# Fitting a nanobody to a strand and loop of CcmA

This site on the bacterial cell shape determination protein CcmA poses a mixed chemical problem. Charged and hydrophobic side chains alternate along a short strand that runs into a loop, so a binder must bury carbon without stranding charges or backbone polar groups. None of these nanobodies has been made or assayed; their structures and binding effects are all computed.

Target sequence: MKLGARHPEVETVNPNDRMEGKGIQIGGSVGLAQDGVLRAEVKGDVRSSCKLVISKGSVVSGVVQARDIRLEGEVEGGVEGSGQVWLVAGSRLRSRCVAASLRIEPGADFSGEIRVGE

Starting nanobody: QVQLQESGGGLVQAGGSLRLSCAASGNISNIFFTGWYRQAPGKEREFVASILSDGSTDYADSVKGRFTISRDNAKNTVYLQMNSLKPEDTAVYYCAVVQLPRGGKYKTTDYWGQGTQVTVSS

Structure prediction before any mutation:
Amino acid sequence: MKLGARHPEVETVNPNDRMEGKGIQIGGSVGLAQDGVLRAEVKGDVRSSCKLVISKGSVVSGVVQARDIRLEGEVEGGVEGSGQVWLVAGSRLRSRCVAASLRIEPGADFSGEIRVGE
Amino acid sequence: QVQLQESGGGLVQAGGSLRLSCAASGNISNIFFTGWYRQAPGKEREFVASILSDGSTDYADSVKGRFTISRDNAKNTVYLQMNSLKPEDTAVYYCAVVQLPRGGKYKTTDYWGQGTQVTVSS
Repeated sequence: MKLGARHPEVETVNPNDRMEGKGIQIGGSVGLAQDGVLRAEVKGDVRSSCKLVISKGSVVSGVVQARDIRLEGEVEGGVEGSGQVWLVAGSRLRSRCVAASLRIEPGADFSGEIRVGE
Repeated sequence: QVQLQESGGGLVQAGGSLRLSCAASGNISNIFFTGWYRQAPGKEREFVASILSDGSTDYADSVKGRFTISRDNAKNTVYLQMNSLKPEDTAVYYCAVVQLPRGGKYKTTDYWGQGTQVTVSS
């Protein structure tokens, strides 16, 4: 993932598979002010006003809310994009998907409601 | 069960055009998403274009302005008009649908066609 984002309050890690070794967990909600890539387990919600990638191996228990969302990992509380949502093959999404525009790769594991075009 | 049959592929010179068809049959109620995907040898399958049940469309950046997706509900067929073809468009093109059962809170079901070859010669 190529993002030119500043350092947000969300922990982002170097790409060397450190997630498996460190187990970063965030108990509350997370906010991002720039385009970002989440590599963590988050118990609460994740919110961004920009583009957000939920990377493979990440798990969000709450709702992911952003302008554009690329889902490579798992979200249990739902995804709400005001722009484009892209469900990548291998991703897992429960509860709901809300988007202005939706791309679904076959192989994405979705269960819940879909609402597109607000 | 939904069955999908792609057609319209073939060999074409760069700059040329082809129109792909995806005809759906079987239990075709509640099809929410119809998309075209393509896979070149040795590469991952990639999104090309999609059309939703409400008629809205989306395109990969690499094909915007050259490809147009459309639907004929009377024939249960989705088309991909491909203009200004480039050698980079060479791939097997697959049609896929996502069916959303009644009520909107059920699991989605995916169906795939067998693919149609598009070869663009320089």

Numbering is sequential along each chain, rather than by an antibody scheme. Each mutant is compared with the parent sequence, the best design up to that point.

## 1. D58N and Y59K

In CDR2, Asp58 forms a salt bridge with target Arg103 and a hydrogen bond with target Gln84, while the Tyr59 backbone bonds to that arginine. Predicted binding is reduced, so the parent sequence stays. The mutant has no reliable pose, perhaps because it trades a negative charge for a positive one near the arginine.

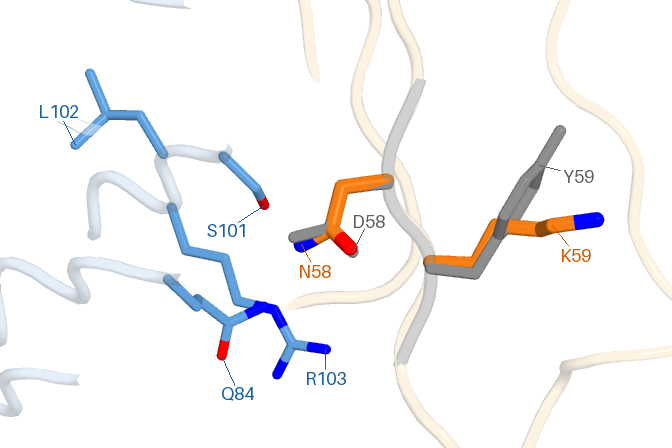
D58N and Y59K on the parent's pose near target Gln84 and Arg103, with old side chains gray, new ones orange and target residues blue. The close-ups each come from a single predicted structure, whose polar contacts are dashed; the discussion ignores those that don't recur across predictions.

## 2. F32H and T108S

Phe32 in CDR1 lies against target Leu102 and Ile114, and Thr108 in CDR3 against target Phe110. Predicted binding is improved, and this mutant becomes the parent sequence.

The pose shifts. His32 hydrogen-bonds to the backbone of target Ile104, and Ser108 to that of target Ala108 and Phe110. Nanobody Tyr106 also engages target Gly112 and Ile114, though framework Tyr37 and Phe47 give up contacts. Better pairing with the target backbone plausibly explains the gain, but neither replacement can be credited alone.

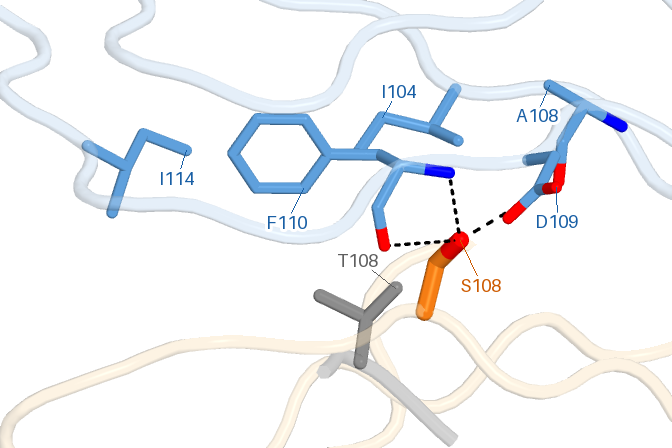
T108S beside target Ala108, Asp109 and Phe110.

## 3. K105G and Y106D

In CDR3, Lys105 grazes target Gly112, while Tyr106 pairs with that glycine's backbone and rests on target Phe110 and Ile114. Predicted affinity increases, and both replacements are carried forward.

Gly105 has no lasting contact and Asp106 only skims the target. Nanobody Ser108 loses its bond to target Ala108, and nanobody Lys107 approaches the like-charged target Arg94. These contacts do not explain the gain.

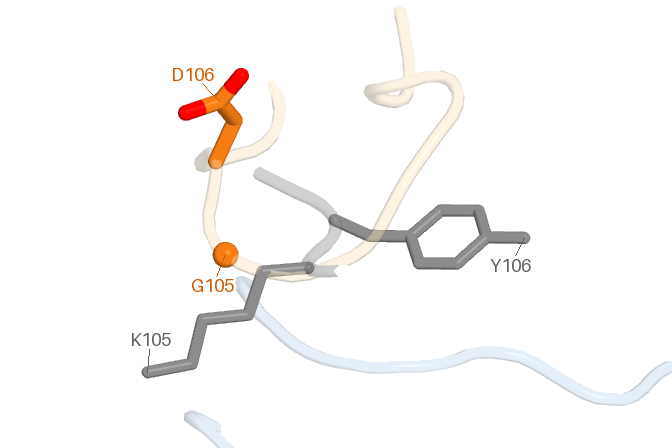
K105G and Y106D, with the old binder laid onto the new pose and no target residue close enough to draw.

## 4. V98T and D106N

Val98 in CDR3 nestles against target Ile104, Glu105 and Pro106; Asp106 brushes target residues 110–112. The predicted loss is large, and the parent stands. Thr98 retains only target Ile104, while Asn106 gains a backbone bond to target Gly112. Threonine matches valine's shape, but its hydroxyl may suit this largely nonpolar spot poorly.

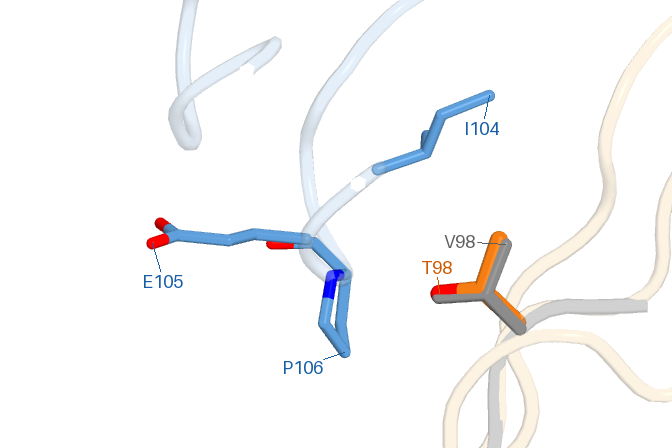
V98T against target Ile104, Glu105 and Pro106.

## 5. H32L and D58E

His32 both packs against target Ile104 and bonds to its backbone, and Asp58 pairs with target Arg103. Predicted affinity decreases sharply, so neither replacement is kept. In a shifted pose, Leu32 keeps the packing but cannot offer the hydrogen bond, and Glu58 touches the arginine without a salt bridge. Preserving the charge seems insufficient to preserve the pairing.

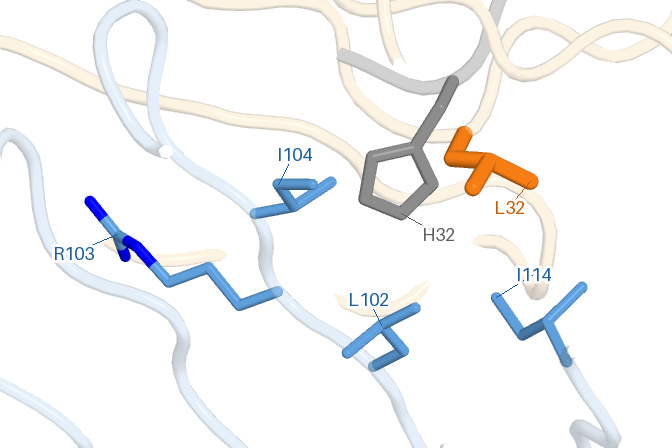
H32L near target Leu102, Arg103, Ile104 and Ile114.

## 6. F33R and L52W

Phe33 in CDR1 covers target Arg103, Glu105 and Pro106, and Leu52 in CDR2 flanks the same arginine. Predicted binding is greatly reduced, and the mutant is dropped. No convincing pose emerges; Arg33 may repel the target arginine, and tryptophan may crowd it.

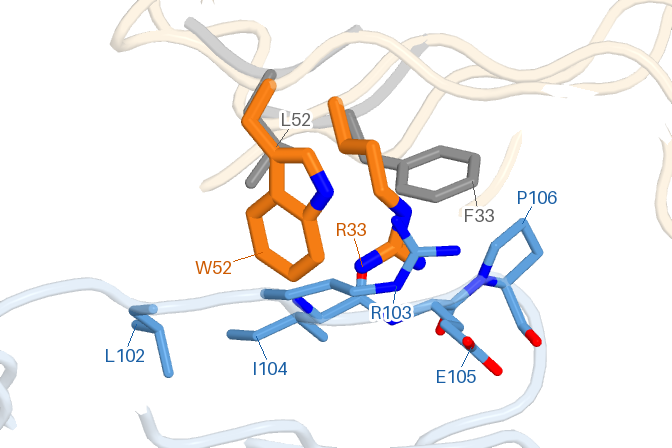
F33R and L52W on the parent's pose, along target residues 102–106.

## 7. S50E and V98L

Ser50 in CDR2 hydrogen-bonds to target Arg103, and Val98 sits on target residues 104–106. A large predicted loss leaves the parent in place. Although glutamate could in principle pair with arginine, the complex has no dependable pose. Both new side chains are longer, and may not fit.

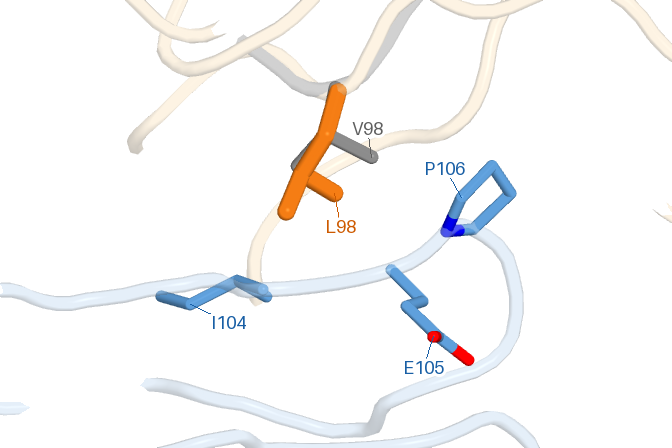
V98L on the parent's pose, beside target Ile104, Glu105 and Pro106.

## 8. D54T and D106E

Asp54 in CDR2 makes no persistent contact, and Asp106 only skims target Phe110, Ser111 and Gly112. Predicted affinity decreases, so the parent is retained. Thr54 and Glu106 are just as peripheral, and the contacts offer no explanation.

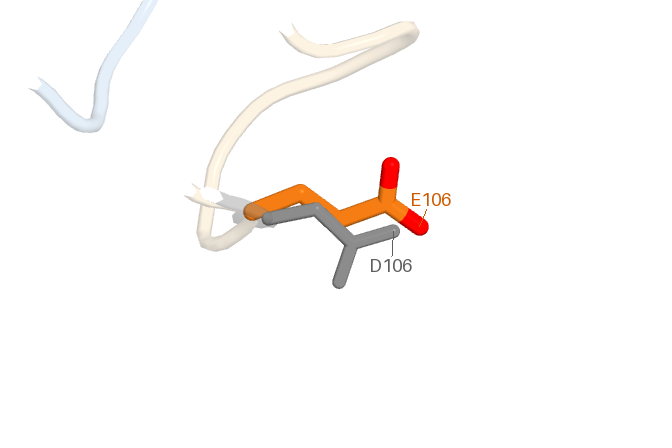
D106E, with no target residue close enough to draw.

## 9. L52I and D110V

Leu52 leans on target Arg103, while Asp110 in CDR3 touches target Pro106 and bonds to the backbone of target Gly107. Predicted binding falls steeply, and the mutant is set aside. Its pose is uncertain. Valine has no polar side chain to offer the loop, which may contribute.

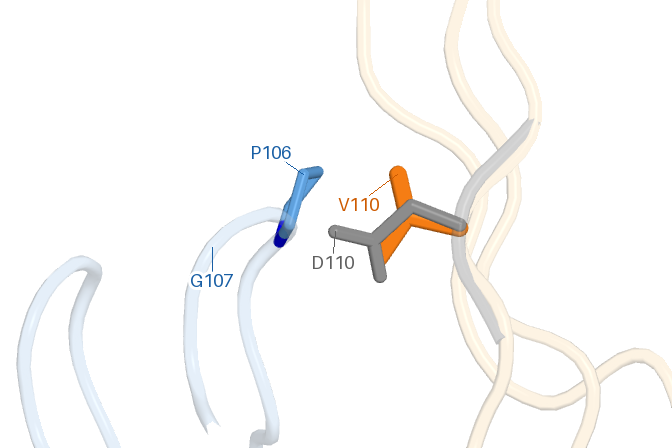
D110V on the parent's pose, beside target Pro106 and Gly107.

## 10. S50L and D58K

Ser50 and Asp58 hold target Arg103 by a hydrogen bond and a salt bridge, respectively. The parent stays, since the predicted loss is severe. The mutant cannot be placed with confidence, probably because the arginine now faces a hydrocarbon and a like charge.

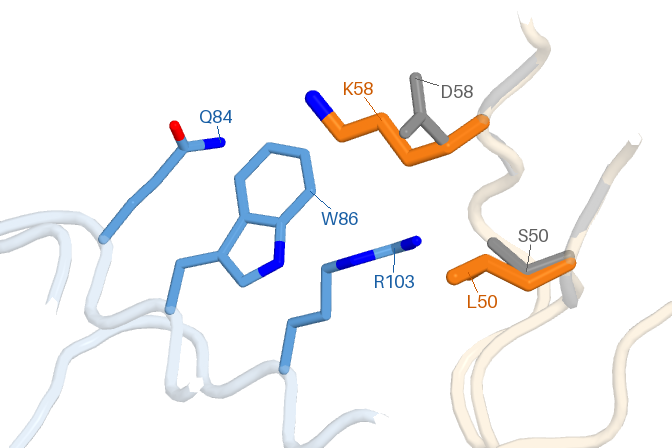
S50L and D58K on the parent's pose, near target Gln84, Trp86 and Arg103.

## 11. F33E and V98T

Phe33 and Val98 between them cover target residues 103–106. Predicted affinity decreases greatly, and both replacements are discarded. No trustworthy pose results. Making both positions polar likely spoils the nonpolar surface that receives target Pro106.

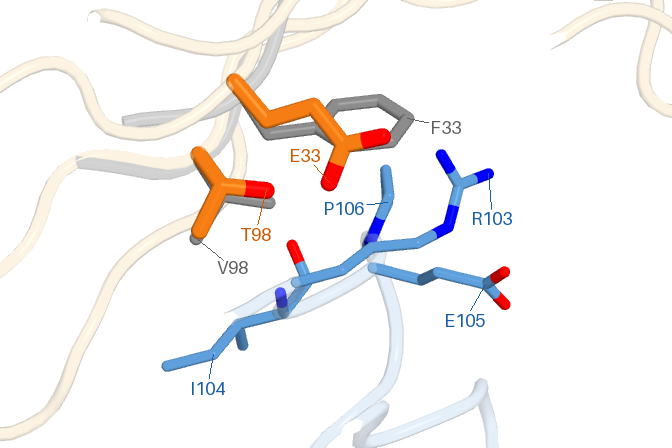
F33E and V98T on the parent's pose, along target residues 103–106.

## 12. H32V and S50Q

His32 bonds to the backbone of target Ile104, and Ser50 to target Arg103. Predicted binding is much reduced; the parent remains. The model finds no secure pose. Valine cannot supply the histidine's bond, and glutamine, though polar, may be too long to stand in for serine.

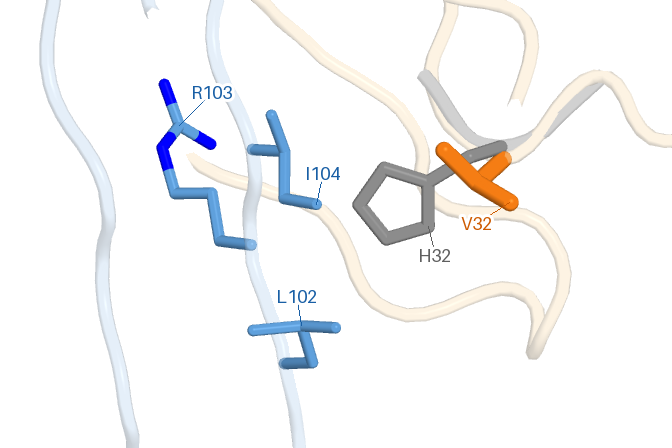
H32V on the parent's pose, near target Leu102, Arg103 and Ile104.

## 13. H32F and D58M

His32, which bonds to target Ile104, reverts to phenylalanine, and Asp58, the partner of target Arg103, becomes methionine. The predicted loss is heavy, and neither is adopted. The pose is unresolved. The starting design docks with Phe32, so losing the salt bridge as well may be what tips the balance.

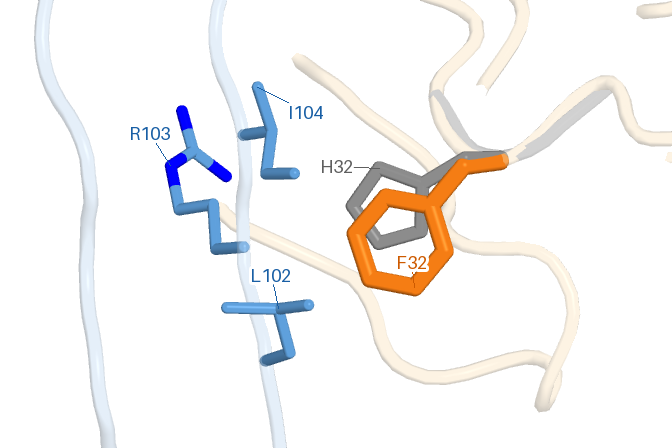
H32F on the parent's pose, near target Leu102, Arg103 and Ile104.

## 14. L52I and S108L

Leu52 adjoins target Arg103, and Ser108 bonds to the backbone of target Phe110 through its main chain and its hydroxyl. Predicted affinity drops sharply, so the parent is kept.

Ile52 still touches the arginine. Leu108 keeps the main-chain bond and packs against target Ile104, Ala108 and Phe110, but the hydroxyl bond is gone, as is the salt bridge from nanobody Asp58. Extra hydrophobic contact apparently does not repay these losses.

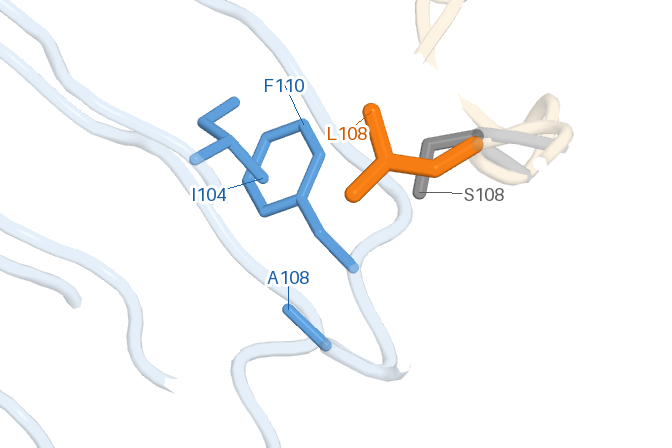
S108L among target Ile104, Ala108 and Phe110.

## 15. D58T and K107I

Asp58 pairs with target Arg103. Lys107 in CDR3 forms a salt bridge with target Asp109, touches target Ser111 and lies near target Arg94. Predicted binding is strongly reduced, and the mutant is not carried forward.

Thr58 still hydrogen-bonds to Arg103, but Ile107 scarcely reaches the target, and nanobody Ser108 lets go of the target Phe110 backbone. The lost charge pairs and backbone bonds probably outweigh any relief from repulsion.

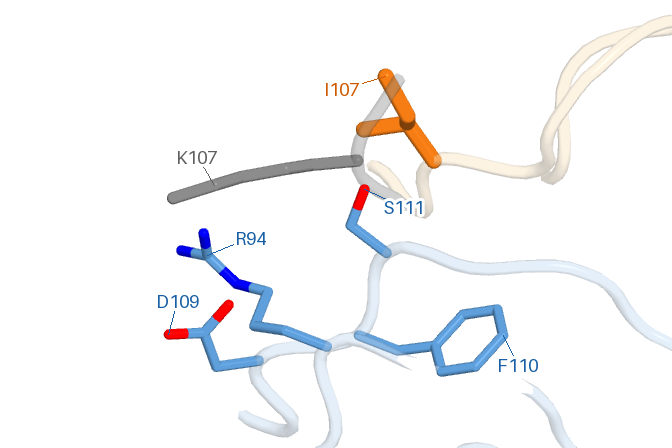
K107I near target Arg94, Asp109, Phe110 and Ser111.

## 16. F33R and D54T

Phe33 rests on target Arg103, Glu105 and Pro106, whereas Asp54 has no stable partner. A large predicted loss keeps the parent in place, and no credible pose is found. Mutant 8 carries Thr54 and still docks, so suspicion falls on replacing the aromatic ring with a charge.

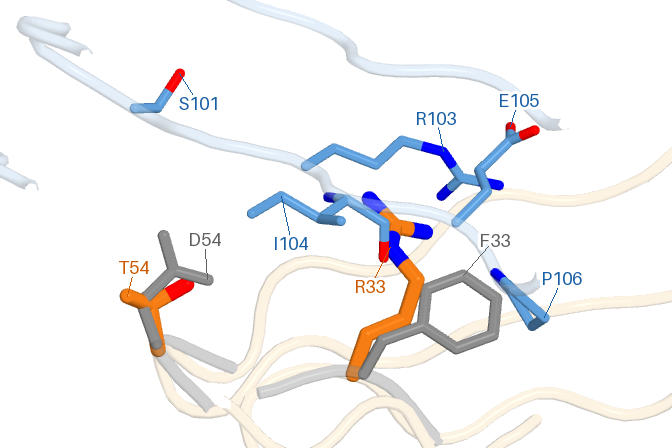
F33R and D54T on the parent's pose, near target Ser101 and residues 103–106.

## 17. S50P and S108E

Ser50 bonds to target Arg103, and Ser108 to the backbone of target Phe110. Predicted affinity decreases substantially, and the parent stands. The mutant lacks a well-defined pose. Proline may distort the nanobody's strand, while glutamate would bring a charge close to hydrophobic target residues.

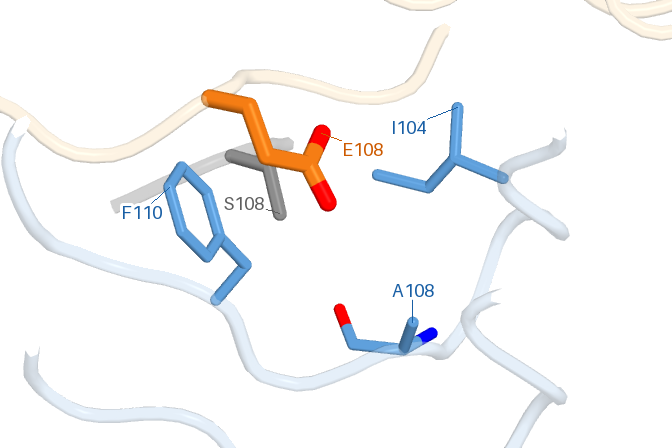
S108E on the parent's pose, near target Ile104, Ala108 and Phe110.

## What this target wants

The best design is mutant 3, carrying F32H, K105G, Y106D and T108S. Its predicted binding is much improved over the start, with moderate confidence in the modelled interface.

Final nanobody: QVQLQESGGGLVQAGGSLRLSCAASGNISNIHFTGWYRQAPGKEREFVASILSDGSTDYADSVKGRFTISRDNAKNTVYLQMNSLKPEDTAVYYCAVVQLPRGGGDKSTDYWGQGTQVTVSS

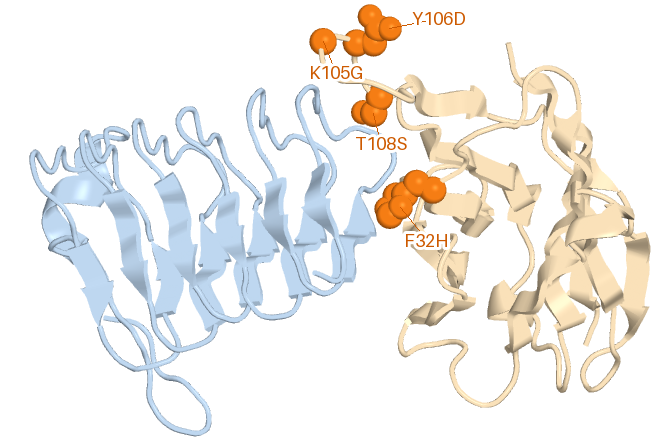
The final complex, with the target pale blue, the nanobody pale orange and side chains that differ from the start as orange spheres.

Because replacements come in pairs, each positional preference is an inference. Around target Arg103, the predictions favor a short acid at nanobody position 58, a small hydroxyl at 50 and leucine at 52. For target Pro106 they favor a nonpolar cradle of Phe33 and Val98, supported by Tyr37, Ala96 and Trp112, with nanobody Leu100 covering target Ile104 and Ile114.

The target's exposed backbone appears to want polar partners: nanobody His32 for Ile104, Asp110 for Gly107 and Ser108 for Phe110. Nanobody Lys107 supplies a counter-charge for target Asp109, while positions 105 and 106 seem to need little direct contact.

The predictions argue against charge at nanobody position 33, larger side chains at 50 or 108, removing Asp58, and trading hydrogen bonds for hydrophobic bulk.